Target, the helicase ATP-binding domain of the ATP-dependent DNA helicase Hel308 from Caldivirga maquilingensis: RAGLLNGENILMVSATASGKTLLAEVAAVNNVLVNDKKSLVAVPLKALAFEKLNDFNTYSELGIRVAASTGDYNSEDKWLGSYDVIITTYEKLDSLLRLKPSWIWNVGQLIIDEIHFINDDERGPIIESIVAKLRMLNLNPQIIGLSATIGNPEELANWLNAKLVKSD

Starting design, a 73-residue minibinder: DEDEDDFDDEDEDEFELAEFFFELLEEFRKALRKAVKEAKRNGTGDRREIREFVREEQAEFNEKQREIIEEYQ

In silico complex, binder last:
């Protein structure tokens, strides 16, 4: 039966990073090791992508292969097919979903970090495009949104078809 | 005094549910990090054994999560 670790979409809203990092780490490691699927982690900035790369490499001793891809929006990045946790910027992920490299079909989970940027004039449309493309492709990964405190988290959770988890 | 339960009971249940989920997630992460330390000390173990360990932790998580959700329905 599906649960928080196995299929239910989640929007986590917290003022602090600790609970969001905890969810991202456990969810990704579980998806890779138990479901044998790839986890995508989308972040707003290249520097955050490299921070996440370092964080997830904590688990490399368990056989989890981690990569980041943040540039060349015209590349399918077929080389990413050899990795389990793939970290991208929003723009790169939007490009990958357009180009449809063969490994994209093995993705079981998408973690959108800083998803409150959906309200940003530049980044919001990109995040919306990512979700729309997933729905158009009928790809159906588990979507986990990680957000700072926002004024209307219920609307965002409904848009994601996600269970809302709020933390102080 | 107005009864705060009309609206706040649902919010209170969500916070309690979130706390239980965080406790479960923290237990799971502790198990994962212990496995990482073991792998560093003894070299990377059999991938199959690692998967089985994590599957057992996931099954325990799912069982406890189901019980918590049923309590709050």
């Amino acid at each position: 039966r599906a649960g928080l670790l196995n299929g239910e979409n989640i929007l986590m809203v917290s003022a602090t990073a600790s609970g969001k990092t905890l969810l991202a780490e456990v969810a990704a490691v579980n998806n890779v090791l138990v479901n044998d699927k790839k986890s995508l982690v989308a972040v707003p900035l290249k520097a955050l992508a490299f921070e996440k790369l370092n964080d997830f490499n904590t688990y490399s001793e368990l056989g989890i292969r981690v990569a980041a891809s943040t540039g060349d929006y015209n590349s399918e990045d077929k080389w990413l097919g050899s990795y389990d946790v793939i970290i991208t910027t929003y723009e790169k992920l939007d490009s990958l979903l357009r180009l449809k490299p063969s490994w994209i079909w093995n993705v079981g989970q998408l973690i959108i970090d800083e998803i409150h940027f959906i309200n940003d004039d530049e980044r919001g449309p990109i995040i919306e495009s990512i979700v729309a493309k997933l729905r158009m492709l009928n790809l159906n990964p588990q979507i986990i949104g990680l957000s700072a405190t926002i004024g209307n988290p219920e609307e965002l959770a409904n848009w994601l078809n996600a269970k809302l988890v709020k933390s102080d | 005094d107005e009864d705060e339960d009309d609206f706040d009971d649902e919010d209170e249940d969500e916070f309690e549910l979130a706390e239980f989920f965080f406790e479960l997630l923290e237990e799971f992460r502790k198990a994962l990090r212990k496995a990482v330390k073991e792998a560093k000390r003894n070299g990377t173990g059999d991938r199959r054994e690692i998967r089985e360990f994590v599957r057992e932790e996931q099954a325990e998580f799912n069982e406890k999560q189901r019980e918590i959700i049923e309590e709050y329905q």

The site is a largely hydrophobic surface. Its helical part includes target L22, L23, V26, V29, L33, V34, Y59 and L62, with the acidic E25 and E61 among them. Beside it lie a loop carrying target L4, L5 and N6, and strands carrying M12 and V165 to S167. The binder's helix 1 runs from the strands across to target E61, while helix 2 covers target V34 and the L4 loop. Nothing here is measured: the structures are computed, and each mutation's effect is inferred from how the predicted complex ranks. The parent is the best design at any given step.

Step 1, R33L, ranks about level with the parent. In helix 1, binder R33 forms a salt bridge with target E25 and a hydrogen bond to target Y59. Leucine can make neither and rests against Y59 instead, while binder R29 picks up a hydrogen bond to that tyrosine. R29 already pairs with E25, so the two arginines may be partly redundant. R33 stays.

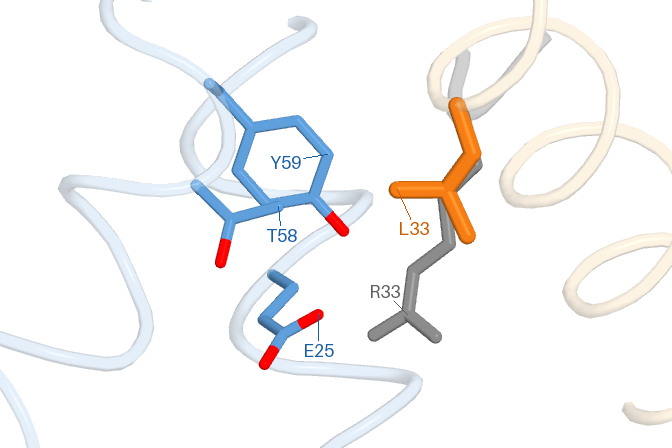
R33L beside target E25, T58 and Y59, with the old side chain gray, the new one orange and target residues blue. Here and below, any dashes link polar atoms that lie close in one sampled model; the description keeps to bonds found in a majority of the models.

Step 2, Q58A, ranks far higher. Binder Q58, in helix 2, hydrogen-bonds to target N6 and lies against target N30 and V34. Alanine gives up that bond and only grazes target L5, N30 and V34, so added contact does not explain the gain. One possibility is that glutamine is too bulky here, or costly to bury, and that a small, helix-favoring residue lets helix 2 settle more comfortably. This design becomes the parent.

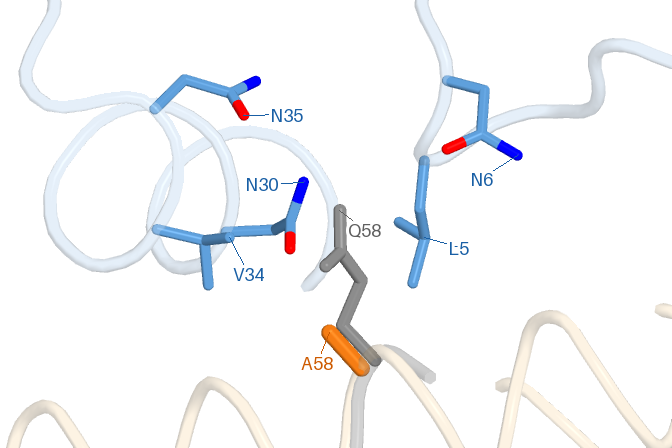
Q58A with target L5, N6, N30, V34 and N35.

Step 3 combines E14Q and A35L, both in helix 1, and ranks higher. Binder E14 has no lasting contact with the target, and glutamine only brushes target K166. At position 35, alanine hardly reaches target L62, whereas leucine packs against it. Elsewhere, binder R33 gains target T58 and binder T44 bonds to the backbone of target E61, while binder F22 and V54 lose target V165 and L33, respectively. The leucine pairing is the more obvious explanation, but neither mutation is tested alone. Both join Q58A in the new parent.

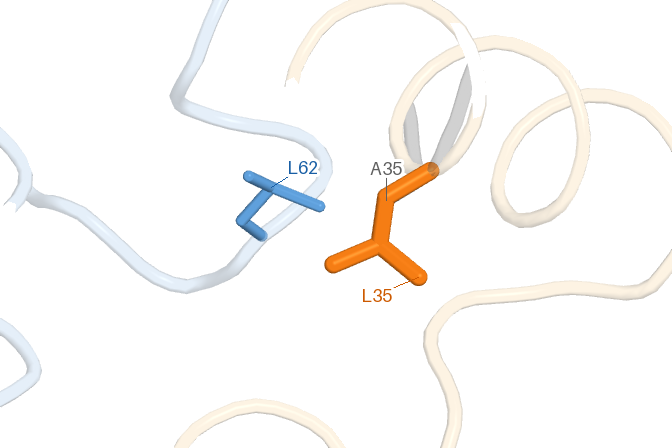
A35L next to target L62.

Step 4, E26Q, leaves the ranking essentially unchanged. Binder E26, in helix 1, leans on target L22, and the similarly shaped glutamine does the same. A hydrogen bond from binder R51 to the backbone of target L33 drops out. The charge at position 26 seems to matter little, and the parent is retained.

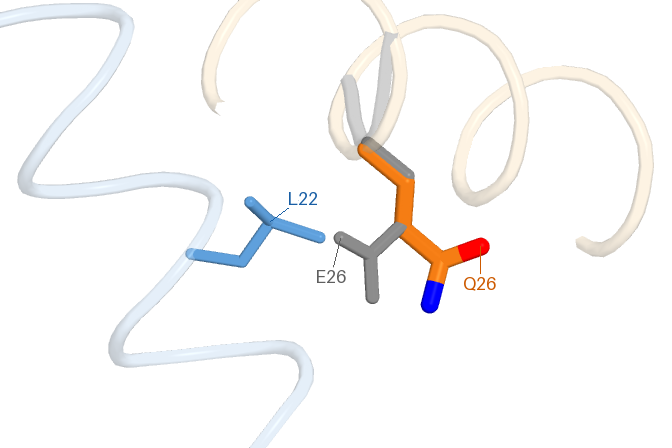
E26Q next to target L22.

With R51K in step 5, the design ranks alongside the parent. The helix 2 arginine donates a hydrogen bond to the backbone of target L33. Lysine instead packs on L33 and forms a salt bridge with target D36, and binder V54 regains contact with L33. The two basic residues appear to offer comparable ways of meeting this edge of the site. R51 remains.

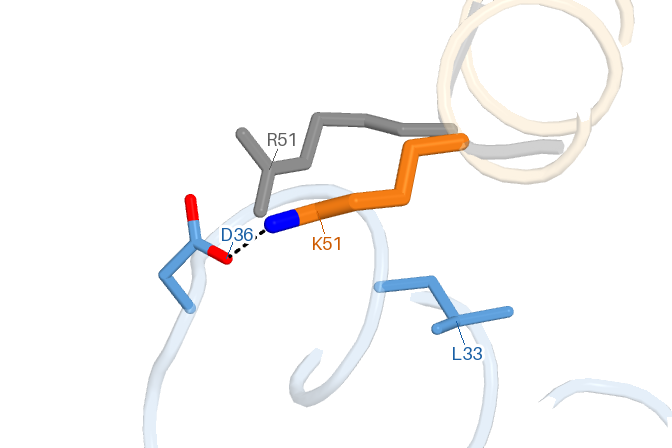
R51K with target L33 and D36.

Step 6 tries E26Y and ranks neither higher nor lower. Where glutamate rests on target L22, tyrosine makes only glancing contact. An aromatic ring could in principle cover a leucine well, but this position does not seem to aim it there. The mutation is dropped.

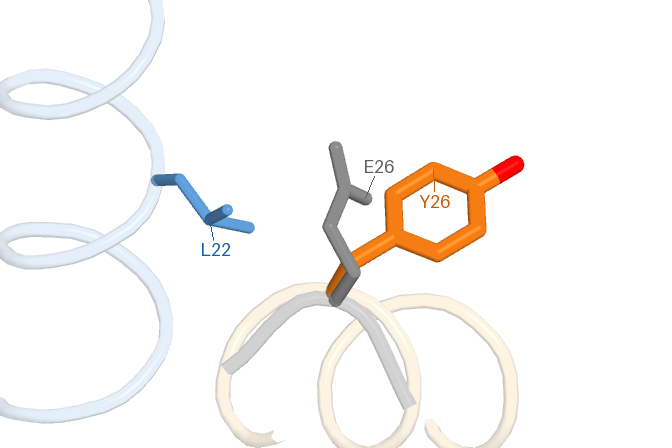
E26Y next to target L22.

R29I, in step 7, ranks about the same as the parent. Binder R29, in helix 1, lies along target L22 and pairs with target E25. Isoleucine loses the salt bridge but packs on both L22 and target V26. Meanwhile binder E26 slips off L22, and binder R33 loses its packing on target T58 and Y59. The added hydrophobic contact may simply offset these losses, and R29 is kept.

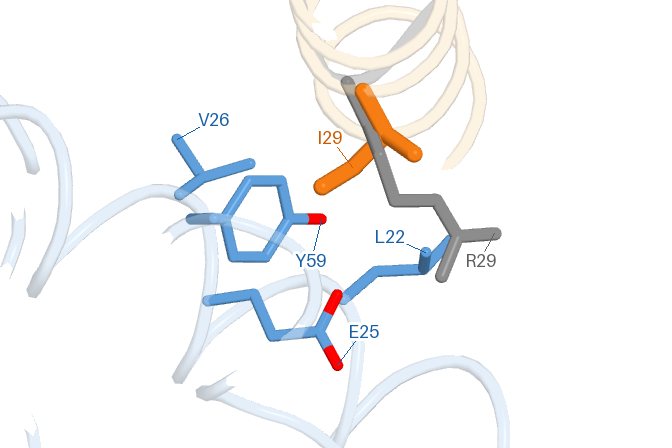
R29I among target L22, E25, V26 and Y59.

Step 8, A39I, brings no real change in rank. Both side chains at this helix 1 position touch target E61, a charged residue with little to offer a larger hydrophobe. Nearby contacts reshuffle: binder R51 and V54 now pack on target L33, for example, while V54 leaves target V34 and binder T44 loses its backbone bond to E61. The extra bulk seems to be accommodated without benefit, so alanine stays.

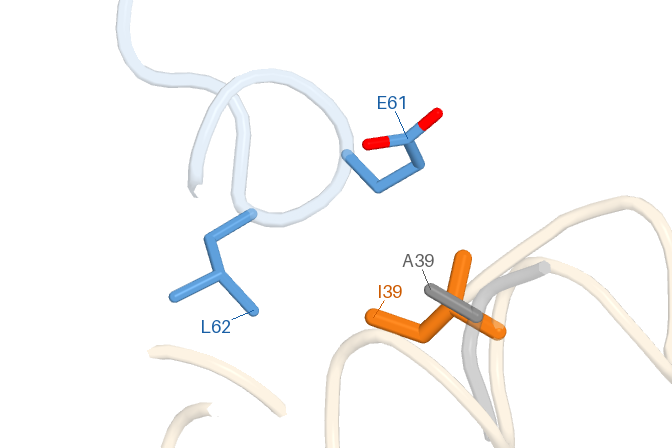
A39I with target E61 and L62.

Step 9 pairs L17F with E26Q, and the design holds the parent's rank. Binder L17, in helix 1, has no consistent partner, while phenylalanine reaches target K163. Q26 rests on target L22 as glutamate does, and binder Q65 gains contact with target G3. Since E26Q alone is also neutral, a ring against this peripheral lysine appears to add little. Neither mutation is carried forward.

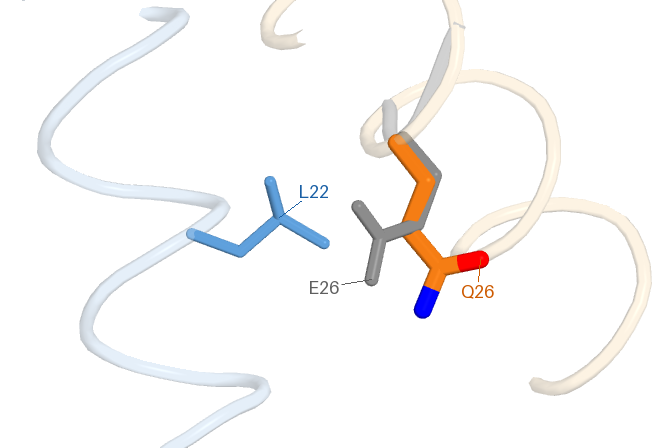
E26Q, from the pair with L17F, beside target L22.

In step 10, E10K with E26Q again ranks close to the parent. Position 10 of helix 1 makes no sustained target contact as either glutamate or lysine, and Q26 keeps the contact with target L22. A charge reversal away from the interface plausibly has little to act on. The parent stands.

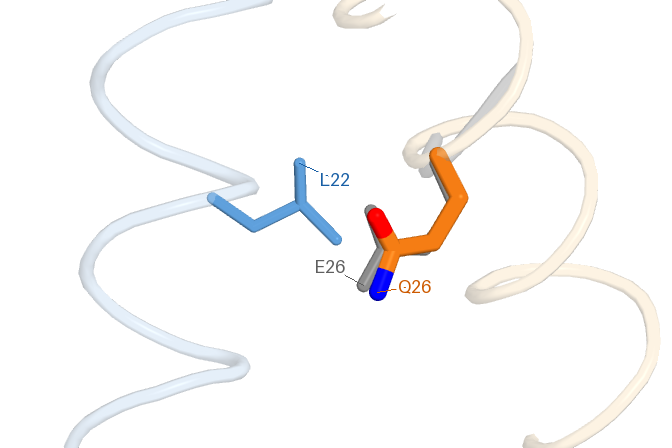
E26Q, from the pair with E10K, beside target L22.

Step 11 combines A18G and F21L in helix 1 and ranks far lower. Binder F21 spans target L4, M12, L23 and V165, whereas leucine keeps only V165. Position 18 skims target V165 and K166 as either alanine or glycine. Binder F22 also shifts from target M12 and S167 toward L22, and binder I50 loses target L62. New contacts from binder D11 and F15 to target K166 do not rescue the design. Losing a ring that fills a hydrophobic hollow is a likely cause, but glycine can also destabilize a helix, and the two effects are not separated. Both mutations are discarded.

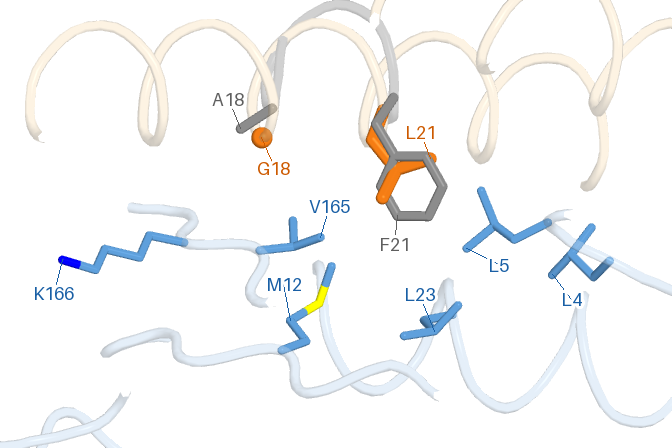
F21L and A18G with target L4, L5, M12, L23, V165 and K166.

Step 12, F28A, ranks far below the parent. Binder F28, in helix 1, bridges target L5 and V26, linking the loop to the helical surface. Alanine still touches V26 but cannot reach L5. Binder T44 also loses its bond to the backbone of target E61, while binder V54 gains target L33. Removing the ring probably leaves a cavity in the hydrophobic middle of the interface. F28 is retained.

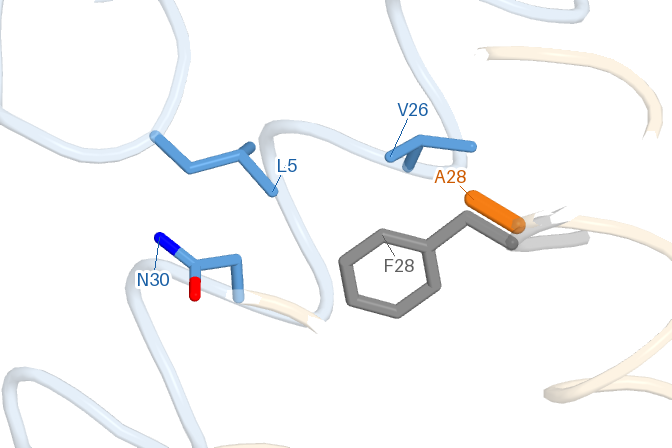
F28A with target L5, V26 and N30.

E26R, in step 13, makes no appreciable difference to the ranking. Arginine has only a faint contact with target L22, where glutamate packs, and binder F22 recovers target V165. With acidic, neutral, aromatic and basic residues all ranking alike, position 26 appears to contribute little. Glutamate stays.

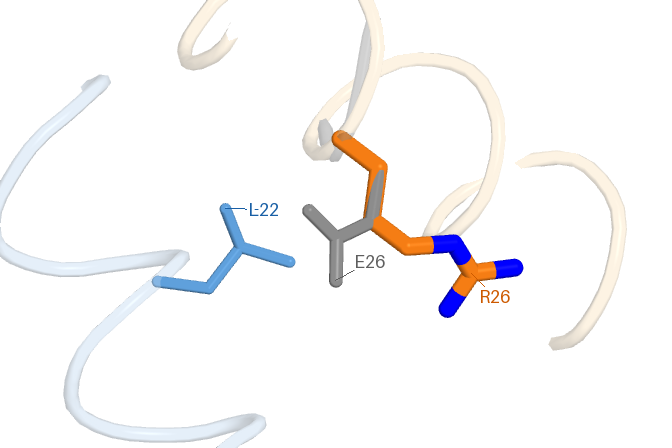
E26R next to target L22.

Step 14, R33K, ranks on a par with the parent. Lysine preserves the arginine's packing on target T58 and Y59 but loses the salt bridge to target E25 and the hydrogen bond to Y59. Together with R33L, this suggests that those polar bonds are dispensable when a side chain still lies against the tyrosine. The parent is unchanged.

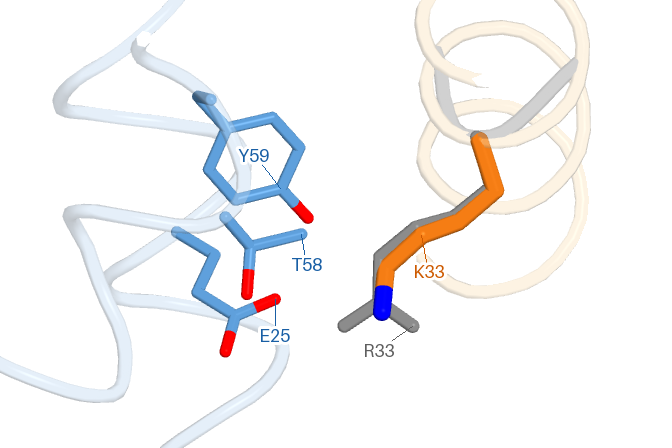
R33K with target E25, T58 and Y59.

Step 15, Q65Y, ranks much as the parent does. Binder Q65, in helix 2, hydrogen-bonds to the backbone of target L4, and tyrosine trades this for packing on target L5 and K163. Binder A18 gains target S167 and binder R47 pairs with target D36, but binder E26, F28 and I50 lose target L22, L5 and L62, respectively. The tyrosine may be taking over F28's contact with L5 rather than adding to it. Q65 is kept.

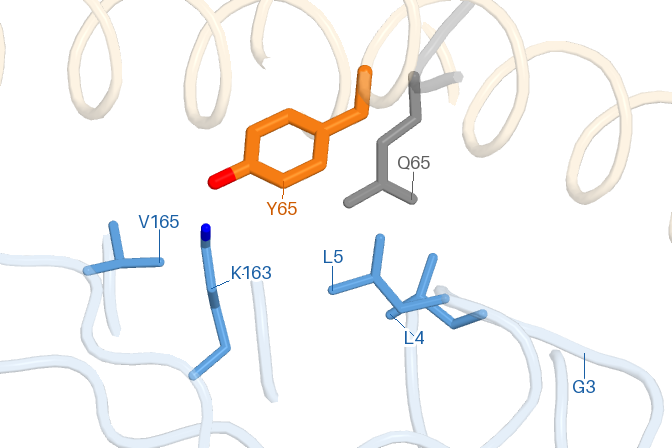
Q65Y with target G3, L4, L5, K163 and V165.

The best design is the one from step 3, carrying E14Q, A35L and Q58A. It ranks far higher than the start, and its interface is predicted with confidence.

Final design: DEDEDDFDDEDEDQFELAEFFFELLEEFRKALRKLVKEAKRNGTGDRREIREFVREEAAEFNEKQREIIEEYQ

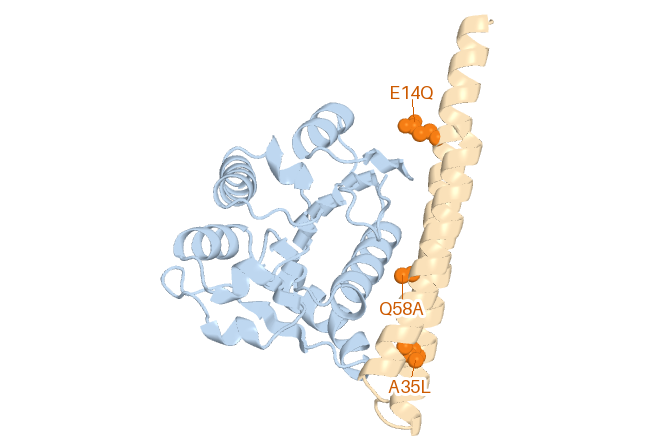
The final complex, with the target pale blue, the binder pale orange and side chains that differ from the start as orange spheres.

For this target, the predictions favor a continuous hydrophobic face on binder helix 1. Position 28 wants a large side chain such as phenylalanine, between target L5 and V26. Position 21 probably wants the same, over target L4, M12, L23 and V165, though that evidence comes from a double mutant. Binder F22, L25, L32 and V36 complete the face in the models but are untested. Leucine at 35, against target L62, also looks favorable, with the caveat that it arrives with E14Q.

On helix 2, the clearest preference is for alanine over glutamine at binder position 58, facing target N30 and V34, even at the cost of a hydrogen bond. Binder positions 26, 29, 33, 39, 51 and 65 tolerate the substitutions tried, and neither exchanging polar bonds nor adding bulk there improves the ranking. The predictions argue against stripping the ring from F28, against shrinking F21 while placing glycine at 18, and against restoring glutamine at 58.